# Mutations in a nanobody designed against RsfS

The target is the ribosomal silencing factor RsfS from Pseudomonadota.

Target sequence: MPPGEDGLYTLLMDNNALVQLIVDALDDVKGQDIRVYDTTDKTSAFERVIVVSGTSNRQTRALAISAARAVKTAGLPVHGIEGLETGEWVLVDCGSVIVHCMQPAVRDYYNLAELWGPTPMKRPAEPA

Starting nanobody, numbered sequentially along the chain: QLQLVESGGGLVQAGGSLRLSCTASGFTFVMGWFRQGPGKEREFVASIDYFGGRTYYADSVKGRFTISRDNAKNTLYLQMNSLKSEDTAVYYCAARVIPPPPPVVSEEDYSYWGKGTRVTVSS

Backbone model:
Amino acid sequence: MPPGEDGLYTLLMDNNALVQLIVDALDDVKGQDIRVYDTTDKTSAFERVIVVSGTSNRQTRALAISAARAVKTAGLPVHGIEGLETGEWVLVDCGSVIVHCMQPAVRDYYNLAELWGPTPMKRPAEPA
Amino acid sequence: QLQLVESGGGLVQAGGSLRLSCTASGFTFVMGWFRQGPGKEREFVASIDYFGGRTYYADSVKGRFTISRDNAKNTLYLQMNSLKSEDTAVYYCAARVIPPPPPVVSEEDYSYWGKGTRVTVSS
Repeated sequence: MPPGEDGLYTLLMDNNALVQLIVDALDDVKGQDIRVYDTTDKTSAFERVIVVSGTSNRQTRALAISAARAVKTAGLPVHGIEGLETGEWVLVDCGSVIVHCMQPAVRDYYNLAELWGPTPMKRPAEPA
Repeated sequence: QLQLVESGGGLVQAGGSLRLSCTASGFTFVMGWFRQGPGKEREFVASIDYFGGRTYYADSVKGRFTISRDNAKNTLYLQMNSLKSEDTAVYYCAARVIPPPPPVVSEEDYSYWGKGTRVTVSS
């Protein structure tokens, strides 16, 4: 902390705390199949991706709005929301964390998890 | 806001080659190149989706230009070979964050635009 600001505190939030804040907001709206990916070794543009599903346009929009409100309420910026008009795929850009709210059919078709998920373990999660 | 920054423009002799780059500050499903020559309307050059499997090219550049992207660097490229004087233009990077219905060849399909990089092809 700079010495000249003893009477002030700054809200600091690392990516894990920001992810948890967002996941809690998605849970509040009954988001389905929430997955979190660490992308720090896959791209320089963002560090975490969250994918969640809503079963309707309305729920998918509500998921995105809930995530955005939680981030703003925490005093952090939301850089953009894309896709609200249709509600089939709504993206919330929270800077280092990108949230994809997608209806299940859209999610399956684009299979974004393949882009950021770990390479499948070839060995033996075989039944031990 | 999503930011797009082009680079790699310059002066090149006819028959030469040049590679343009565009770095995006966030997720983009579709990226593309447009160009505007002197006294002309801006025209589509090429586009590519995030998976790299769906590409489109304007007829005037097909076989000479190659679009590609490096998602690890969040960077779009345009390799321009066999350059002609009619390729002289300001080249713009464009992006769409959520995929529109294909084909993705119209200016209206793109929501974000760079400031452009100038390419001059001399004889």

All structures and binding outcomes described here come from computation rather than experiment.

Round 1. Pro99Met, in the binder's CDR3 loop, leaves the predicted interaction about as strong as before. Proline rests against target Trp89 and Tyr110, and methionine also reaches Leu112, with the binder in a different pose. The added contact brings no clear benefit, so the starting design remains the baseline.

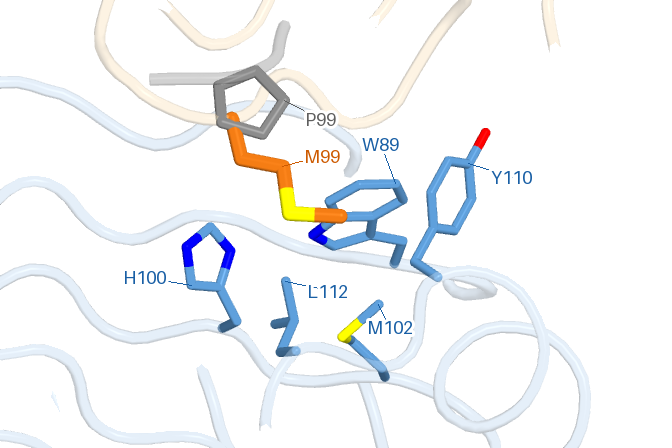
Pro99Met near target Trp89, Tyr110 and Leu112, with the old binder overlaid on the new pose (old side chain gray, new orange, target residues blue). Only one of the repeated predictions is pictured each time, with dashes for its possible hydrogen bonds; the discussion ignores those that don't recur across predictions.

Round 2. Predicted binding with Val97Ala improves greatly, and this variant becomes the baseline. Alanine keeps valine's contacts with target Glu82 and Leu91 and adds a backbone hydrogen bond to Glu82. That glutamate also gains a salt bridge with binder Arg96 and hydrogen bonds with binder Ser111 and the binder's Ile98 backbone. The smaller side chain probably lets CDR3 settle around the carboxylate.

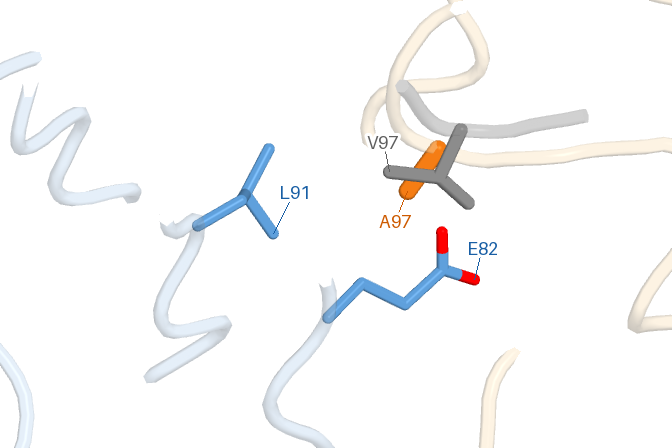
Val97Ala with target Glu82 and Leu91.

Round 3. The binder with Ile98Thr should bind far less tightly than the baseline. Isoleucine lies against target Glu82, Trp89 and Leu91, whereas threonine retains only Trp89 and loses the backbone bond to Glu82. It seems too small and polar for this patch. New contacts from binder Phe51 to target Tyr110 and binder Arg54 to target Tyr109 do not compensate.

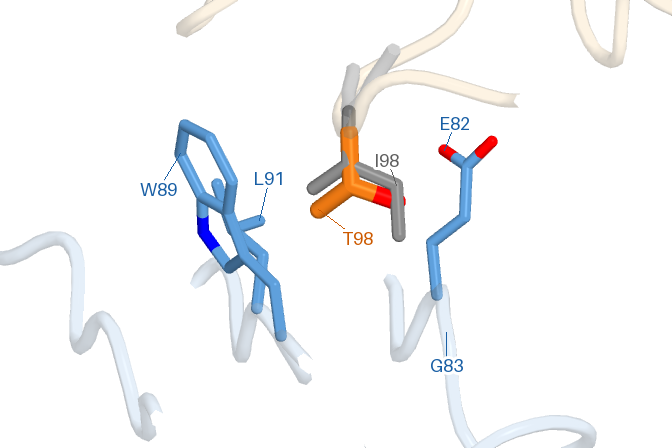
Ile98Thr with target Glu82, Trp89 and Leu91.

Round 4. In the modelled complex, the Ala97Arg variant binds less favorably than the baseline. Arginine still touches target Glu82 and Leu91 and forms a salt bridge with Asp93, but binder residues 96, 97, 98 and 111 all lose their polar bonds to Glu82. One new charge pair apparently cannot replace that network.

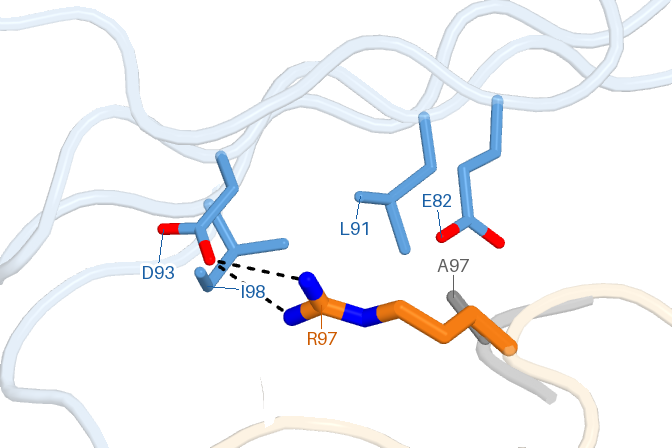
Ala97Arg with target Glu82, Leu91 and Asp93.

Round 5. The predicted binding outlook for Arg96Asp is strongly negative. The arginine that pairs with target Glu82 is gone, and the binder cannot be placed reliably. Repulsion between the two carboxylates may add to the cost.

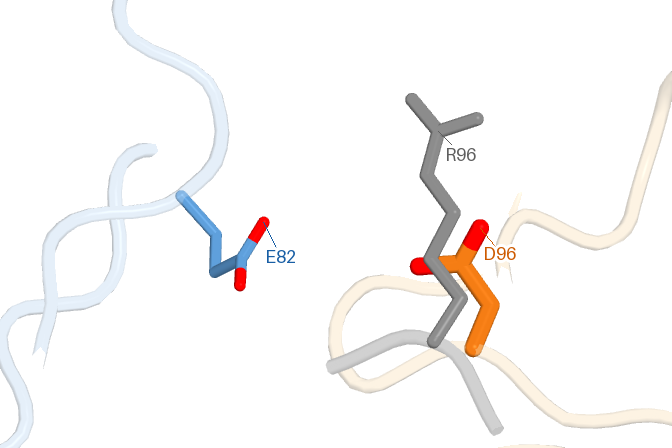
Arg96Asp with target Glu82.

Round 6. Phe27Gly, in CDR1, greatly weakens the predicted interaction. Phenylalanine nestles among target Phe46, Leu91, His100 and Trp116. Glycine has no side chain to fill this largely hydrophobic pocket, which may explain why no dependable binding mode emerges.

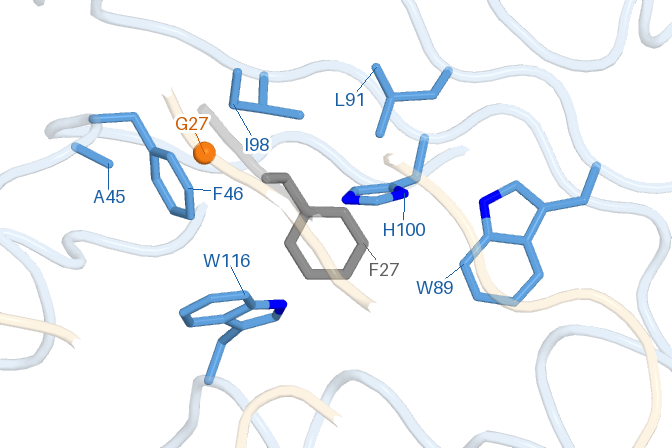
Phe27Gly with target Phe46, Leu91, His100 and Trp116.

Round 7. Computed binding improves with Phe51Tyr, in CDR2. The ring stays against target Leu115, and the residue now hydrogen-bonds to the backbone of target Tyr110 and Asn111. The hydroxyl appears to add a polar anchor without sacrificing packing. This mutation joins Val97Ala in the baseline.

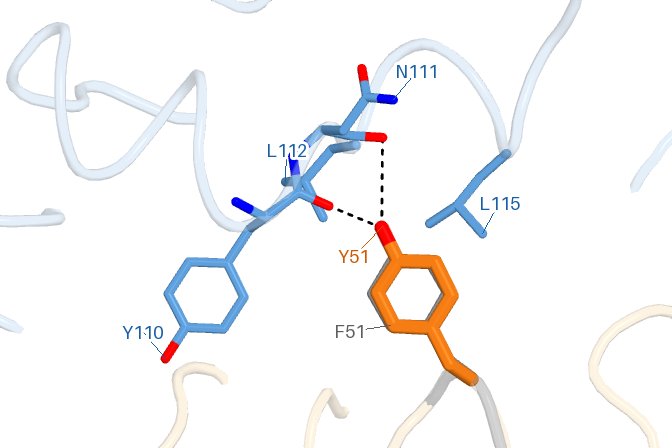
Phe51Tyr with target Tyr110, Asn111 and Leu115.

Round 8. With Pro99Gly, the binder is expected to hold the target much more weakly than the baseline does. Proline sits against target Trp89 and Tyr110, while the glycine variant's placement is uncertain. Since methionine is tolerated here, the likely cause is lost nonpolar surface, perhaps together with a floppier loop.

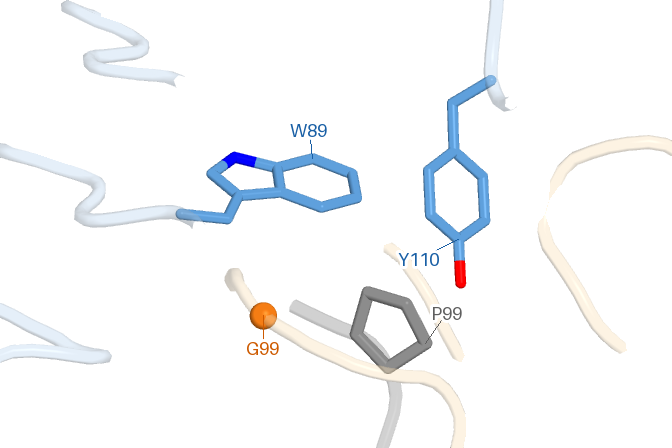
Pro99Gly overlaid on the earlier design's pose, with target Trp89 and Tyr110.

Round 9. In the computed complex, the Val105Thr variant binds about as favorably as the baseline. The pose differs, but neither side chain makes lasting contact with the target from this CDR3 position. The mutation is not carried forward.

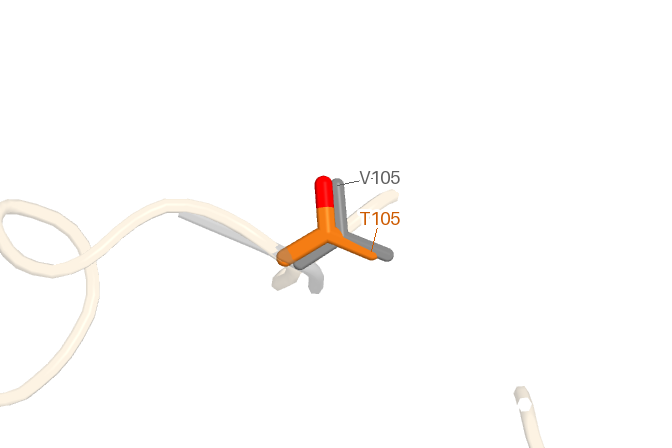
Val105Thr with the old binder overlaid on the new pose and no target residue near enough to draw.

Round 10. For Ala97Ile, the computed binding outlook is much poorer. Alanine fits against target Glu82 and Leu91, but the isoleucine variant finds no well-defined position on the target. Like the original valine, isoleucine branches next to the backbone and may obstruct the loop's approach to Glu82.

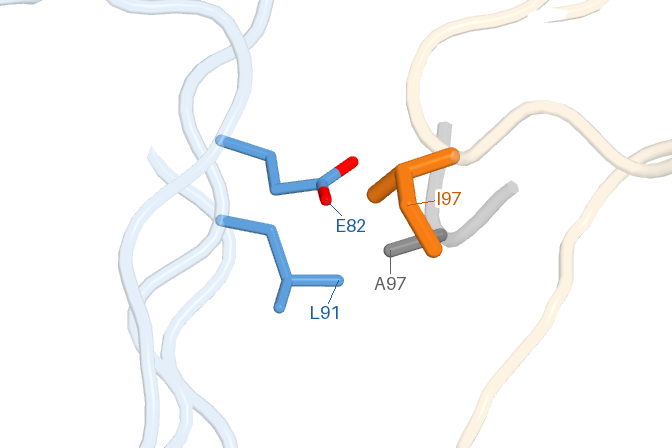
Ala97Ile with target Glu82 and Leu91.

Round 11. Phe27Ile sharply weakens the modelled interaction and leaves the binding mode unresolved. Hydrophobicity alone seems insufficient for the pocket of target Phe46, Leu91, His100 and Trp116, which probably suits the size and flatness of the phenyl ring.

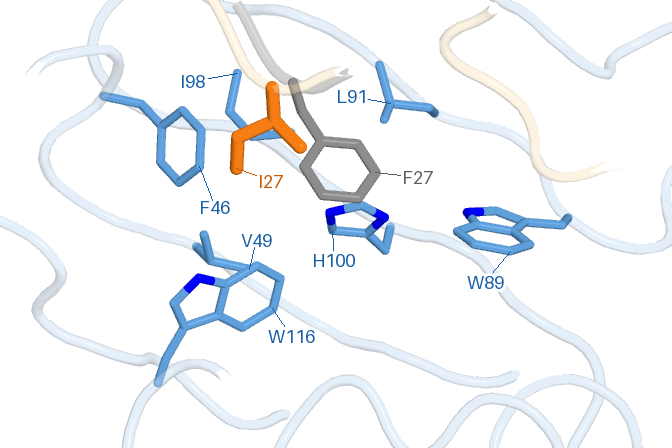
Phe27Ile overlaid on the earlier design's pose, with target Phe46, Leu91, His100 and Trp116.

Round 12. Predicted binding with Tyr50Phe, in CDR2, worsens greatly. Only a hydroxyl is removed, and both rings lean on target Leu115, so the contacts do not explain the loss.

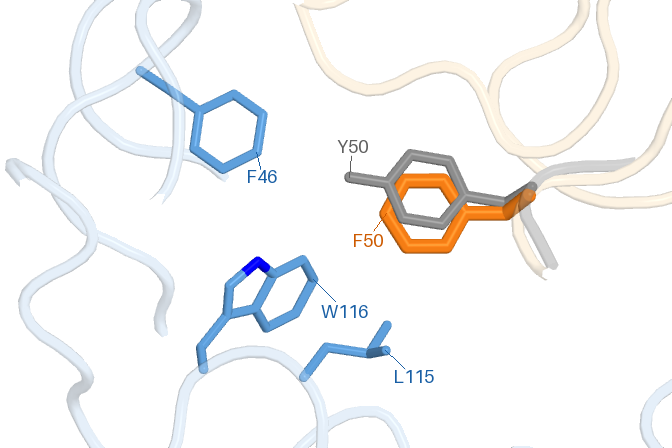
Tyr50Phe with target Phe46, Leu115 and Trp116.

Round 13. The binder carrying Phe27Leu should bind far less tightly than the baseline. The pose shifts, and leucine meets target Leu115 instead of the pocket that phenylalanine fills. Binder Tyr51 loses its hydrogen bonds and packing, while binder Gln1 and Ser25 gain bonds to target His79 and Thr43, respectively. The ring at position 27 thus appears to help orient the whole binder.

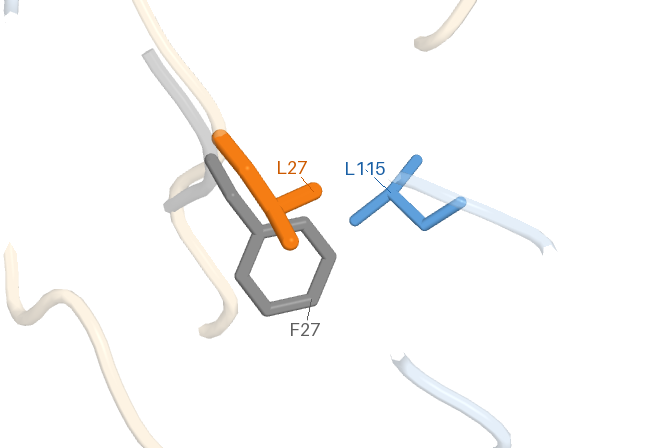
Phe27Leu with target Leu115, the old binder overlaid on the new pose.

Round 14. When modelled with the target, the Arg96Tyr variant binds far less favorably than the baseline and has no reliable placement. Arginine both touches target Glu82 and pairs with its charge. Neutral tyrosine and acidic aspartate each fare badly, suggesting that the salt bridge itself matters.

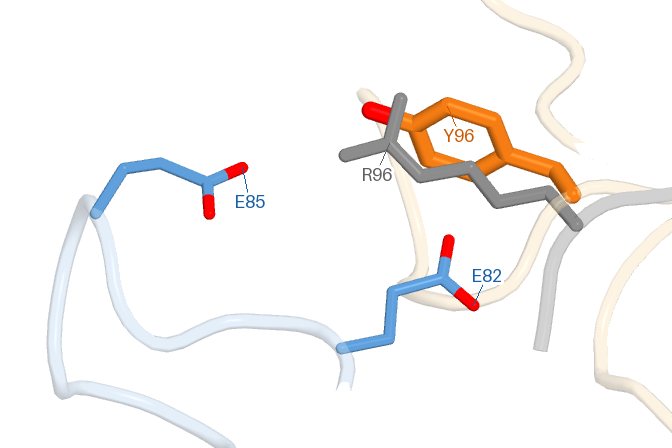
Arg96Tyr overlaid on the earlier design's pose, with target Glu82 and Glu85.

Round 15. The predicted binding outlook for Tyr50Leu is roughly neutral, and the baseline keeps tyrosine. Leucine preserves the contact with target Leu115, while binder Phe27 additionally reaches target Trp89 and Leu112. Neither a ring nor a hydroxyl seems essential at position 50, which leaves the phenylalanine result unexplained.

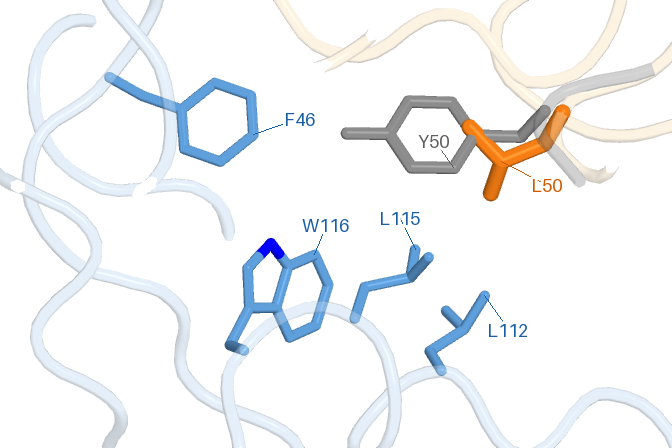
Tyr50Leu with target Phe46, Leu112, Leu115 and Trp116.

Round 16. Arg54Pro, in CDR2, strengthens the predicted interaction and enters the baseline. Arginine only grazes target Tyr109, and proline has no persistent partner, so direct contacts do not account for the gain. Proline may stiffen the loop that carries binder Tyr50 and Tyr51.

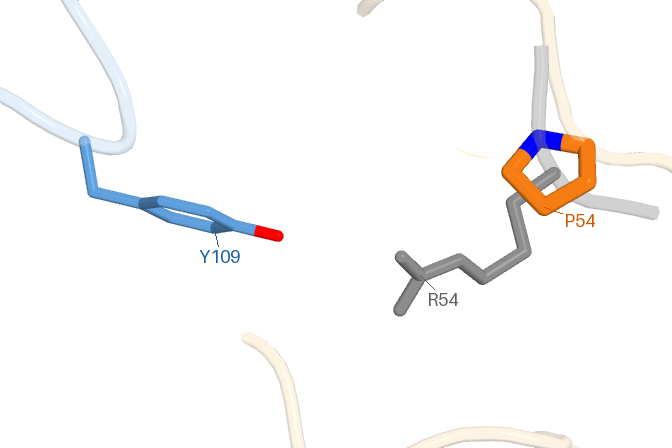
Arg54Pro with target Tyr109.

Round 17. Computed binding with Ile98Thr, now made on the updated baseline, worsens greatly. As in round 3, threonine keeps target Trp89 but gives up Glu82 and Leu91. The apparent need for a larger hydrophobic side chain persists after the CDR2 changes.

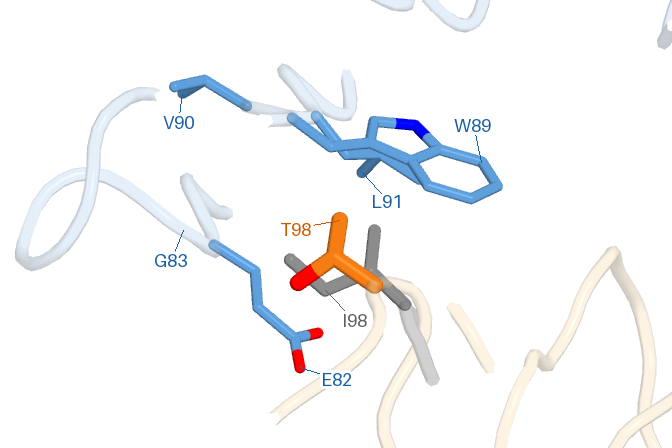
Ile98Thr with target Glu82, Trp89, Val90 and Leu91.

Round 18. The binder with Tyr51Gly is expected to bind much more weakly than the baseline. Glycine loses both the packing against target Leu115 and the hydrogen bonds to the target backbone at Tyr110 and Asn111, consistent with an anchoring role for tyrosine.

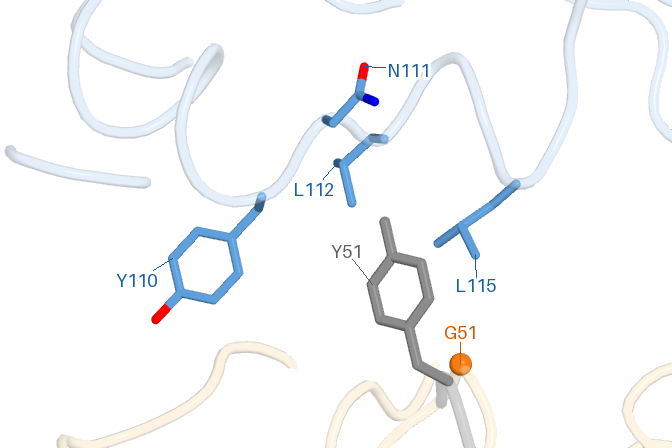
Tyr51Gly with target Tyr110, Asn111 and Leu115.

The best design overall is Phe51Tyr/Arg54Pro/Val97Ala. It is predicted to bind far better than the starting nanobody, and its interface is modelled with confidence.

Final sequence: QLQLVESGGGLVQAGGSLRLSCTASGFTFVMGWFRQGPGKEREFVASIDYYGGPTYYADSVKGRFTISRDNAKNTLYLQMNSLKSEDTAVYYCAARAIPPPPPVVSEEDYSYWGKGTRVTVSS

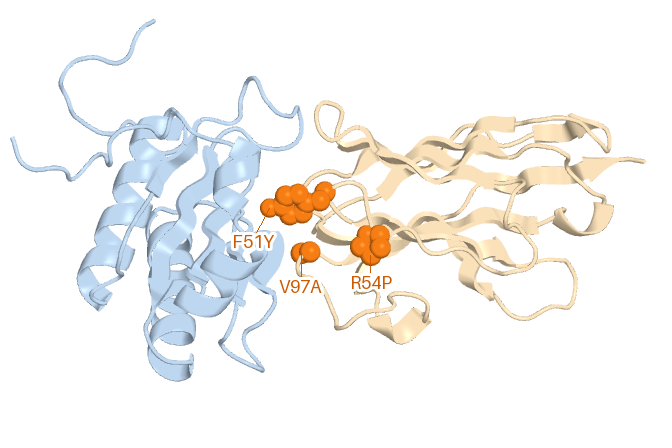
The final complex, with the target pale blue, the binder pale orange and the Phe51Tyr/Arg54Pro/Val97Ala side chains as orange spheres.

Against RsfS, the predictions favor hydrophobic anchors combined with a polar network around target Glu82. Binder position 27 prefers phenylalanine, which fills the pocket of target Phe46, Leu91, Ile98, His100 and Trp116. In CDR3, they favor positively charged Arg96 to pair with Glu82, small Ala97 to bring the backbone close to it, and nonpolar Ile98 and Pro99 to cover target Trp89, Leu91 and Tyr110, with methionine tolerated at 99. In CDR2, they favor tyrosine or leucine at 50 against target Leu115, tyrosine at 51 to bond with the target backbone, and proline at 54. Binder Phe29, Asn71, Ala72, Asn74 and Tyr112 also contact the target, but their preferences are untested.

The predictions disfavor aliphatic replacements at binder position 27, glycine at 27, 51 or 99, phenylalanine at 50, loss of the positive charge at 96, larger side chains at 97 and threonine at 98.